The target was a GH36 C-terminal domain-containing protein from Devosia sp., and the sequence used may represent just one domain of it. The binder was a 66-residue minibinder with three helices.

Target sequence: DLAQWSEAECSAATQHIARYKSLRHVITRGDLYRLAPPTHGSISGFIYVAKDKSEAVLFIHRGFRERVTDNESLLIDGLDPTSVYIVEGHDTAMSGRAWARIGYQPALKNLEGAMLHVRRQ

Starting binder sequence: MSSEKRKKLKKEIRELIDDKGKALDSGDETDINDAISFLRILAYITKDPEIFEYLEKLERRVEKNR

This is the structural model for those sequences.
Amino acid sequence: DLAQWSEAECSAATQHIARYKSLRHVITRGDLYRLAPPTHGSISGFIYVAKDKSEAVLFIHRGFRERVTDNESLLIDGLDPTSVYIVEGHDTAMSGRAWARIGYQPALKNLEGAMLHVRRQ
Amino acid sequence: MSSEKRKKLKKEIRELIDDKGKALDSGDETDINDAISFLRILAYITKDPEIFEYLEKLERRVEKNR
């Protein structure tokens, strides 16, 4: 029984589902890159990159850790190294090479996750 | 949110969960990772123990099949 969700939880779930449906084509047809295996880091992720590398969908999550490690960066693989991309919710655009070498630093608490649209500029 | 909208949302979520559960039957790594990734975020959003239980079942099936 999916009992007593708050109105905010219902709204966020509805939005997540709608966003997933709108991005599903990248997920099902794109190339999958594993970014951080779920072994010892607190941040894990996958990215699905469109065949033409015009866009991607980044899934990230922070598993539970008793002590959260600050400043953990997730290196993003799979992008075109010479193209410039913006990650949803991030105000800095970087090349695919920079995303692979500098990475993305998510602001996630324990047991939080995000599905982020990545767009080529 | 009205009771009717909650029931509709709950039904839609159960349908999506059931649909993603079929990914384990396919054996396709992309489908499996997609299903787990989608459900994990949904579990984190709602904090619903039923969704966490379903996610654990999917993760166990993946470990069993390795």

The site ran from the target's N-terminal loop, around Leu2 and Trp5, along a helix bearing Cys10, His16, Ile17 and Tyr20, to strands presenting Leu32, Arg34, Phe46, Tyr48 and His61. The binder met it mainly with its first two helices. Every structure and binding outcome here was computed, and none was measured. Each trial was compared with the parent sequence, meaning the best design up to that point.

The first trial combined I41R and I45L, and the predicted effect on binding was a large reduction. In the binder's second helix, Ile41 had sat among the target's His16, Phe59, Gly113, Ala114 and Met115, while Ile45 touched Ala12, Ala13 and His16. The variant yielded no reliable bound structure. Burying a charged arginine in such a nonpolar patch was a plausible cause, although the leucine may have contributed.

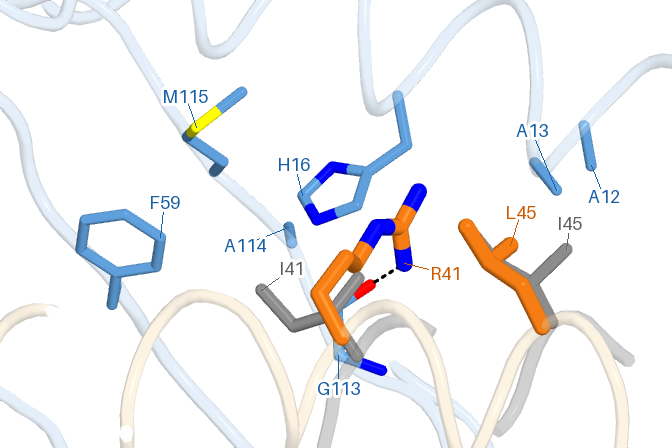
I41R and I45L are shown near the target's Ala13, His16, Phe59 and Met115, with old side chains gray, new ones orange and target residues blue. The close-ups each come from a single predicted structure, whose polar contacts are dashed; some don't hold up in repeat predictions, and the text doesn't count them.

The predicted affinity conferred by M1F and N33Y far exceeded that of the parent sequence. At the binder's N-terminus, Phe1 kept methionine's contacts with the target's Glu7 and Cys10 and also reached Ser11. In the second helix, Tyr33 lay against the target's Leu32 and Phe46, as asparagine had, and added hydrogen bonds with Arg34 and Tyr48. The binder's Asp19 also gained a salt bridge to the target's Arg24. Both rings probably helped by covering more surface, and both mutations were carried forward.

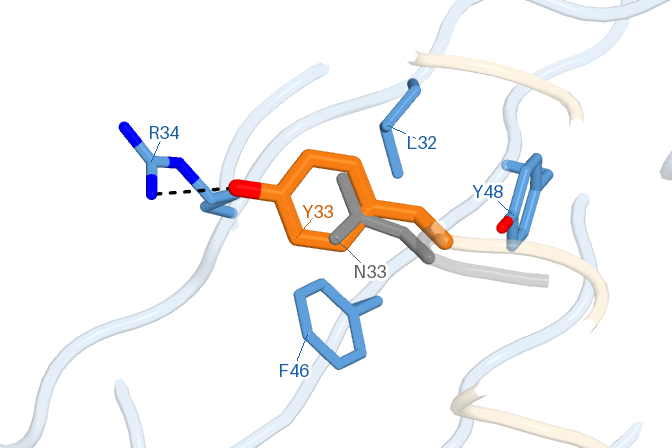
N33Y is shown with the target's Leu32, Arg34, Phe46 and Tyr48.

When D19E and T30K went into the binder, predicted affinity rose. Glu19, in the first helix, simply preserved the salt bridge to the target's Arg24. In the second helix, Thr30 had only grazed the target's Tyr48, whereas Lys30 rested against it and hydrogen-bonded to the backbone of Thr28 and Gly30. Lysine's long stem and amino tip suit a ring bordered by backbone carbonyls, making it the likelier contributor. Both joined the parent sequence.

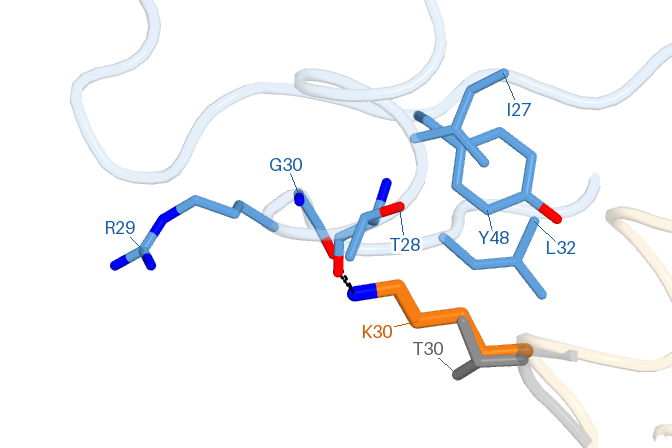
T30K is shown with the target's Thr28, Gly30, Leu32 and Tyr48.

E12P with R40F appeared highly detrimental to predicted binding. The binder's Glu12 had formed a salt bridge with the target's Lys21, but proline made no lasting contact and may have distorted the first helix. In the second helix, Phe40 touched the target's Phe59, Ile60, His61 and Gly113 but lacked arginine's hydrogen bond to His61. The extra nonpolar contact did not rescue the pair.

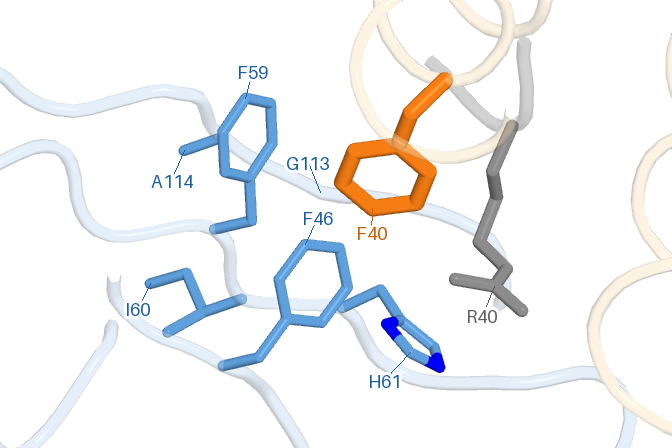
R40F is shown with the target's Phe59, Ile60, His61 and Gly113.

The E29Q and R40H mutations compromised predicted affinity. Neutralizing Glu29, in the binder's second helix, removed its salt bridge to the target's Arg34. His40 lay against the target's Phe59 and His61, again without the hydrogen bond that arginine had supplied. Losing either polar link could have explained the decline.

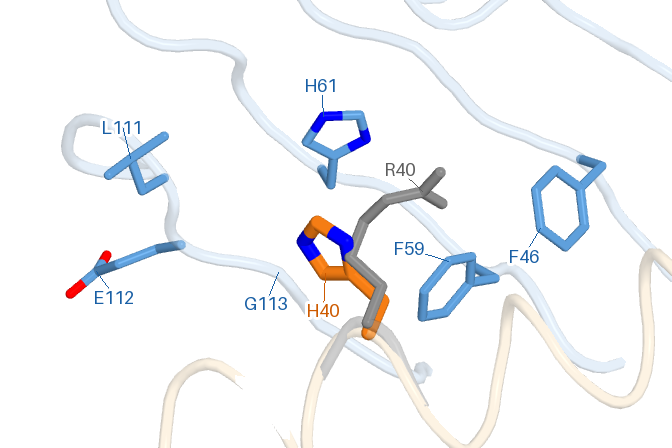
R40H is shown with the target's Phe46, Phe59 and His61.

For F38Y with E50Y, the computed binding call was weaker than for the parent sequence. Tyr38, in the second helix, touched the target's His16, Ile17 and Tyr20 just as phenylalanine had. Tyr50, in the third helix, reached the target's Leu2 where glutamate had made no persistent contact, while the binder's Ile51 left Trp5. These contacts did not clearly explain the result.

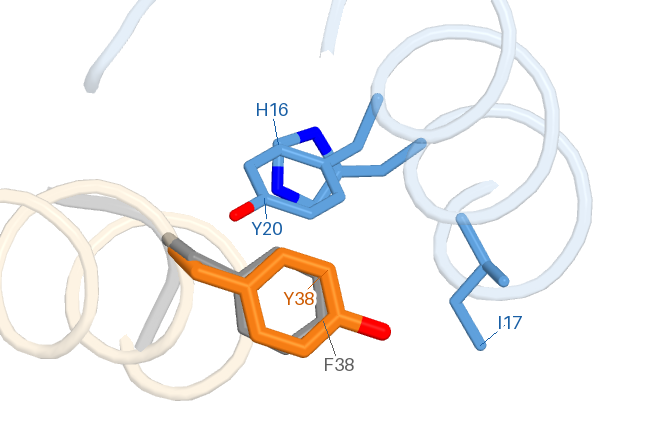
F38Y is shown with the target's His16, Ile17 and Tyr20.

The predicted effect of R6N and Y44Q was a reduction in binding. Arg6, in the first helix, had hydrogen-bonded to the backbone of the target's Trp5 and touched Cys10, and the shorter asparagine did neither. In the second helix, Tyr44 had spanned the target's His61, Leu111 and Glu112. Glutamine kept only Glu112 and added a hydrogen bond to the Gly113 backbone. The binder's Phe1 also lost contacts, so the interface seemed to loosen in two places.

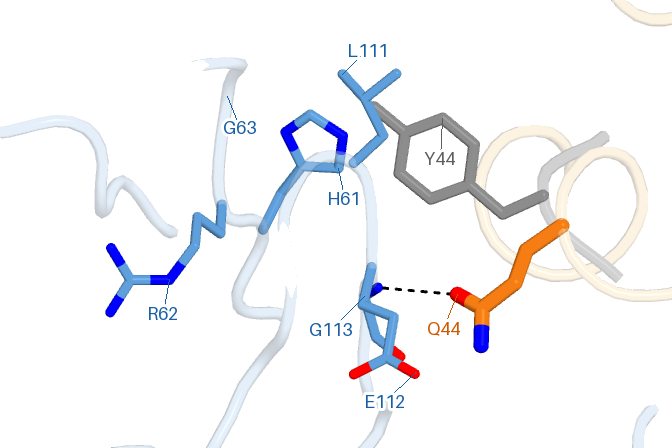
Y44Q is shown with the target's His61, Leu111, Glu112 and Gly113.

The modelled affinity conferred by Y33K and E50D trailed far behind that of the parent sequence. Lys33 abandoned the target's Leu32, Arg34 and Phe46 for Tyr48 and the backbone of Thr28 and Gly30, the former partners of the binder's Lys30. The binder shifted, leaving Lys30 near the like charge of the target's Arg29. Binder position 50 made no stable contact before or after, so losing the ring was the more probable cause.

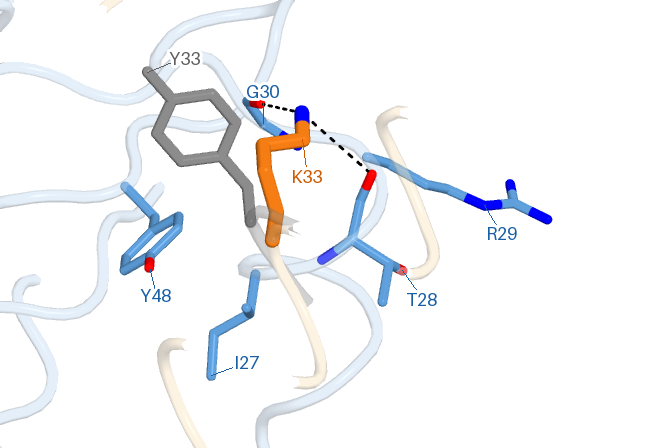
Y33K is shown with the target's Thr28, Arg29, Gly30 and Tyr48, with the old binder laid onto the new pose.

With I13V and F38L in the binder, predicted affinity rose. Val13, in the first helix, kept the target's Trp5 and exchanged Ile17 for Leu2. Leu38 retained Tyr20 and a backbone hydrogen bond to His16, but no longer packed against His16 or Ile17. Elsewhere, the binder's Lys10, Glu29 and Ile36 gained contacts with the target's Ala3, Leu32 and Phe46, respectively, while Glu19 lost its salt bridge. The smaller side chains may have let the helices settle differently. Both mutations were carried forward.

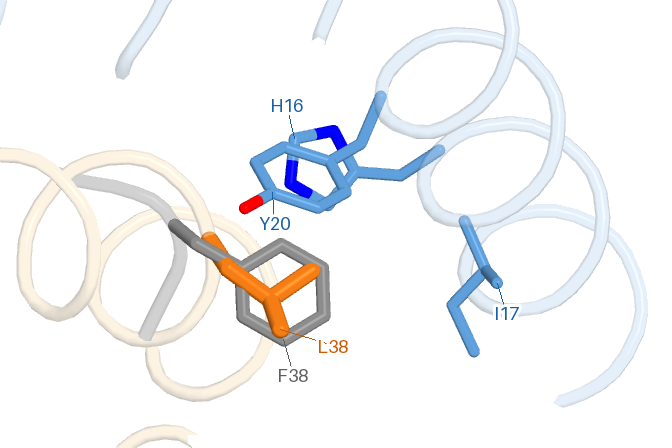
F38L is shown with the target's His16, Ile17 and Tyr20.

F1L with L9Y appeared very harmful to predicted binding. Leu1 held none of phenylalanine's contacts with the target's Glu7, Cys10 and Ser11. In the first helix, Leu9 had nestled against the target's Trp5 and Cys10, but the bulkier tyrosine touched Thr14 instead. The binder's Arg6 also left Cys10, suggesting that this end had lost its grip.

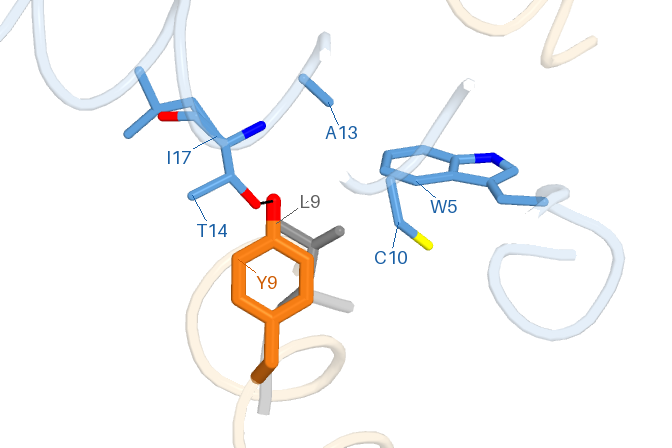
L9Y is shown with the target's Trp5, Cys10 and Thr14.

The E12D and D34A mutations lowered predicted affinity. The binder's shorter Asp12 touched the target's Ile17 but no longer paired with Lys21. In the second helix, Ala34 stayed beside the target's Tyr48 but lost aspartate's hydrogen bond to Tyr20 and its contact with Ile27. Both the reach of one carboxylate and the presence of the other may have mattered.

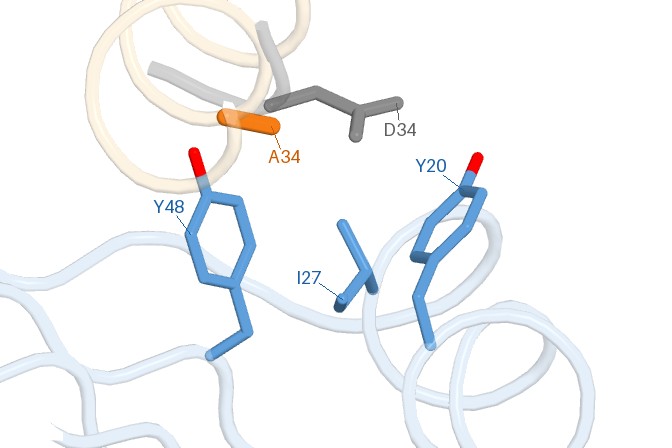
D34A is shown with the target's Tyr20, Ile27 and Tyr48.

For F1I with L9M, the computed call was much weaker binding than the parent sequence had. Ile1, like leucine before it, did not stay on the target. Met9 kept the target's Trp5 and reached Ala13, Thr14 and Ile17 but gave up Cys10, and the binder's Arg6 lost a salt bridge to Glu7. Methionine's wider reach apparently could not offset the losses around Glu7 and Cys10.

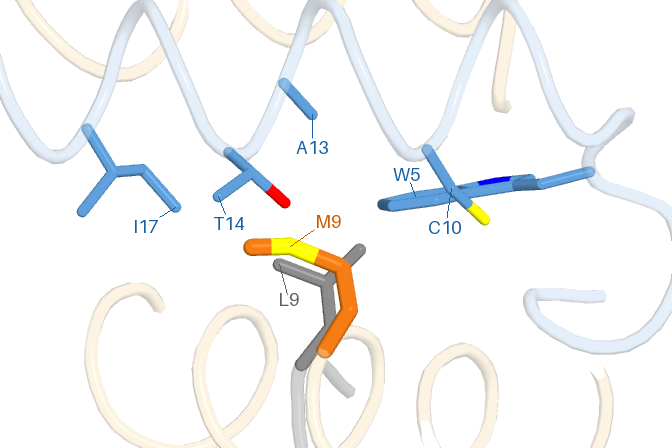
L9M is shown with the target's Trp5, Cys10, Ala13, Thr14 and Ile17.

The predicted effect of K30L and Y44T was a steep drop in binding. Leu30 touched the target's Leu32 but had no amino group to bond with the backbone of Thr28 and Gly30, and it also left Tyr48. Thr44 only brushed the target's Leu111, seemingly too small to cover His61 and Glu112. The binder's Arg40 lost its hydrogen bond to His61 as well.

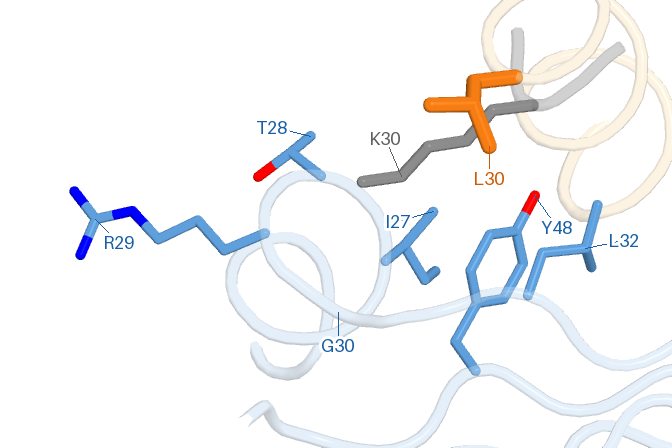
K30L is shown with the target's Thr28, Gly30, Leu32 and Tyr48.

The affinity predicted for L42I and D48Y fell far short of the parent sequence's. Ile42, in the second helix, touched the target's Ala13, His16 and Ile17, as leucine had. Asp48, in the following loop, had hydrogen-bonded to the target's Trp5 and Ala3 backbone while touching Leu2. Its tyrosine replacement stayed against Trp5 and reached Asp1, but lost both of those bonds and Leu2, making it the likelier source of the loss.

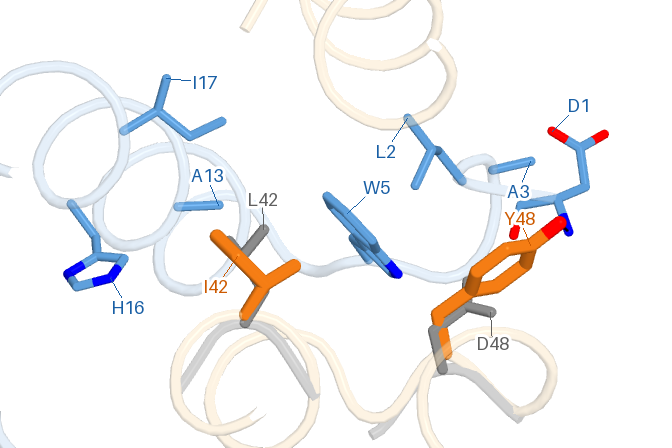
D48Y and L42I are shown with the target's Asp1, Ala3, Trp5, Ala13, His16 and Ile17.

When D48Y was paired with R66E, predicted affinity fell sharply. At the binder's C-terminus, Arg66 had sat near the like charge of the target's Arg34, but glutamate formed no salt bridge there or any other lasting contact. The tyrosine touched only the target's Trp5, and the binder's Val13 again left Leu2. Large losses with two different partner mutations suggested that the small, hydrogen-bonding aspartate suited this loop better.

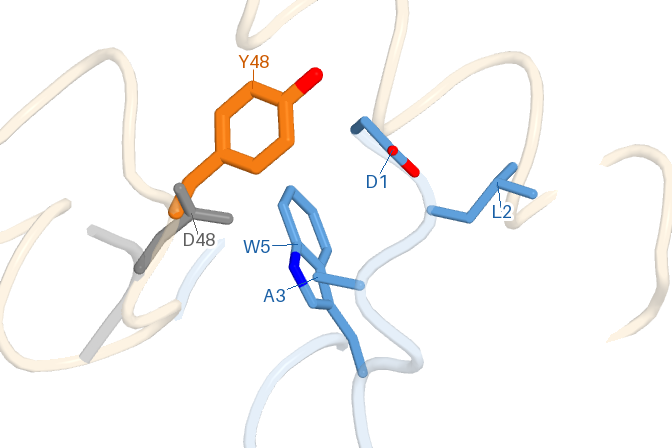
D48Y is shown with the target's Asp1, Leu2, Ala3 and Trp5.

F1N with Y44A appeared detrimental to predicted binding. Asn1 lost the target's Glu7, Cys10 and Ser11, and the binder's Arg6 also let go of Glu7 and Cys10. Ala44 scarcely reached the target's Leu111 and left His61 and Glu112. Both mutations removed a ring that had covered several target residues, so either could have been responsible.

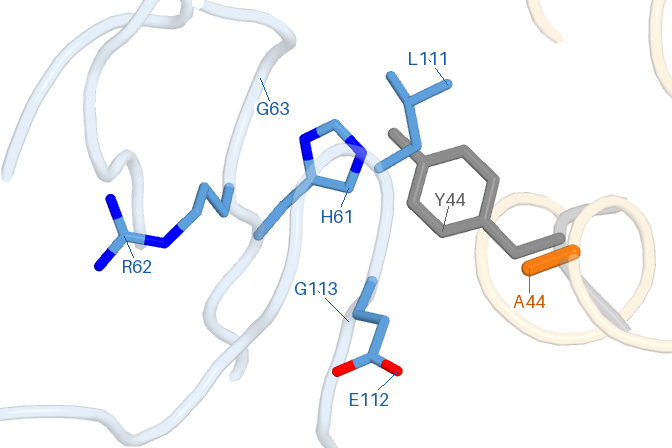
Y44A is shown with the target's His61, Leu111 and Glu112.

The best design overall came from the ninth trial and carried M1F, I13V, D19E, T30K, N33Y and F38L. It was predicted to bind far better than the starting design, with a confidently modelled interface.

Final binder sequence: FSSEKRKKLKKEVRELIDEKGKALDSGDEKDIYDAISLLRILAYITKDPEIFEYLEKLERRVEKNR

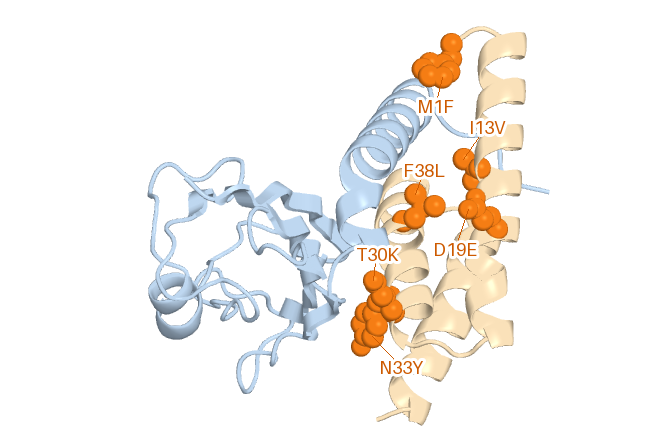
The whole final complex is shown with the target pale blue, the binder pale orange and the side chains that differ from the start as orange spheres.

Because mutations came in pairs, the preferences at single positions remained inferences. The predictions favored aromatic rings at three binder positions: Phe1 against the target's Glu7, Cys10 and Ser11, Tyr33 against Leu32, Arg34 and Phe46, and Tyr44 against His61, Leu111 and Glu112. Between them, they favored aliphatic side chains, with binder Leu9 and Val13 by the target's Trp5, and Leu38, Ile41, Leu42 and Ile45 along the target's helix.

They also favored polar side chains of the right length and charge. Binder Arg6 and Asp48 secured the region around the target's Trp5, and Lys30 reached the backbone of Thr28 and Gly30. Binder Glu12, Glu29, Asp34 and Arg40 paired with the target's Lys21, Arg34, Tyr20 and His61, respectively. The changes to avoid, by these predictions, were removing the three rings, putting a charge at binder position 41 or a proline at 12, and trading those hydrogen bonds and salt bridges for nonpolar contact.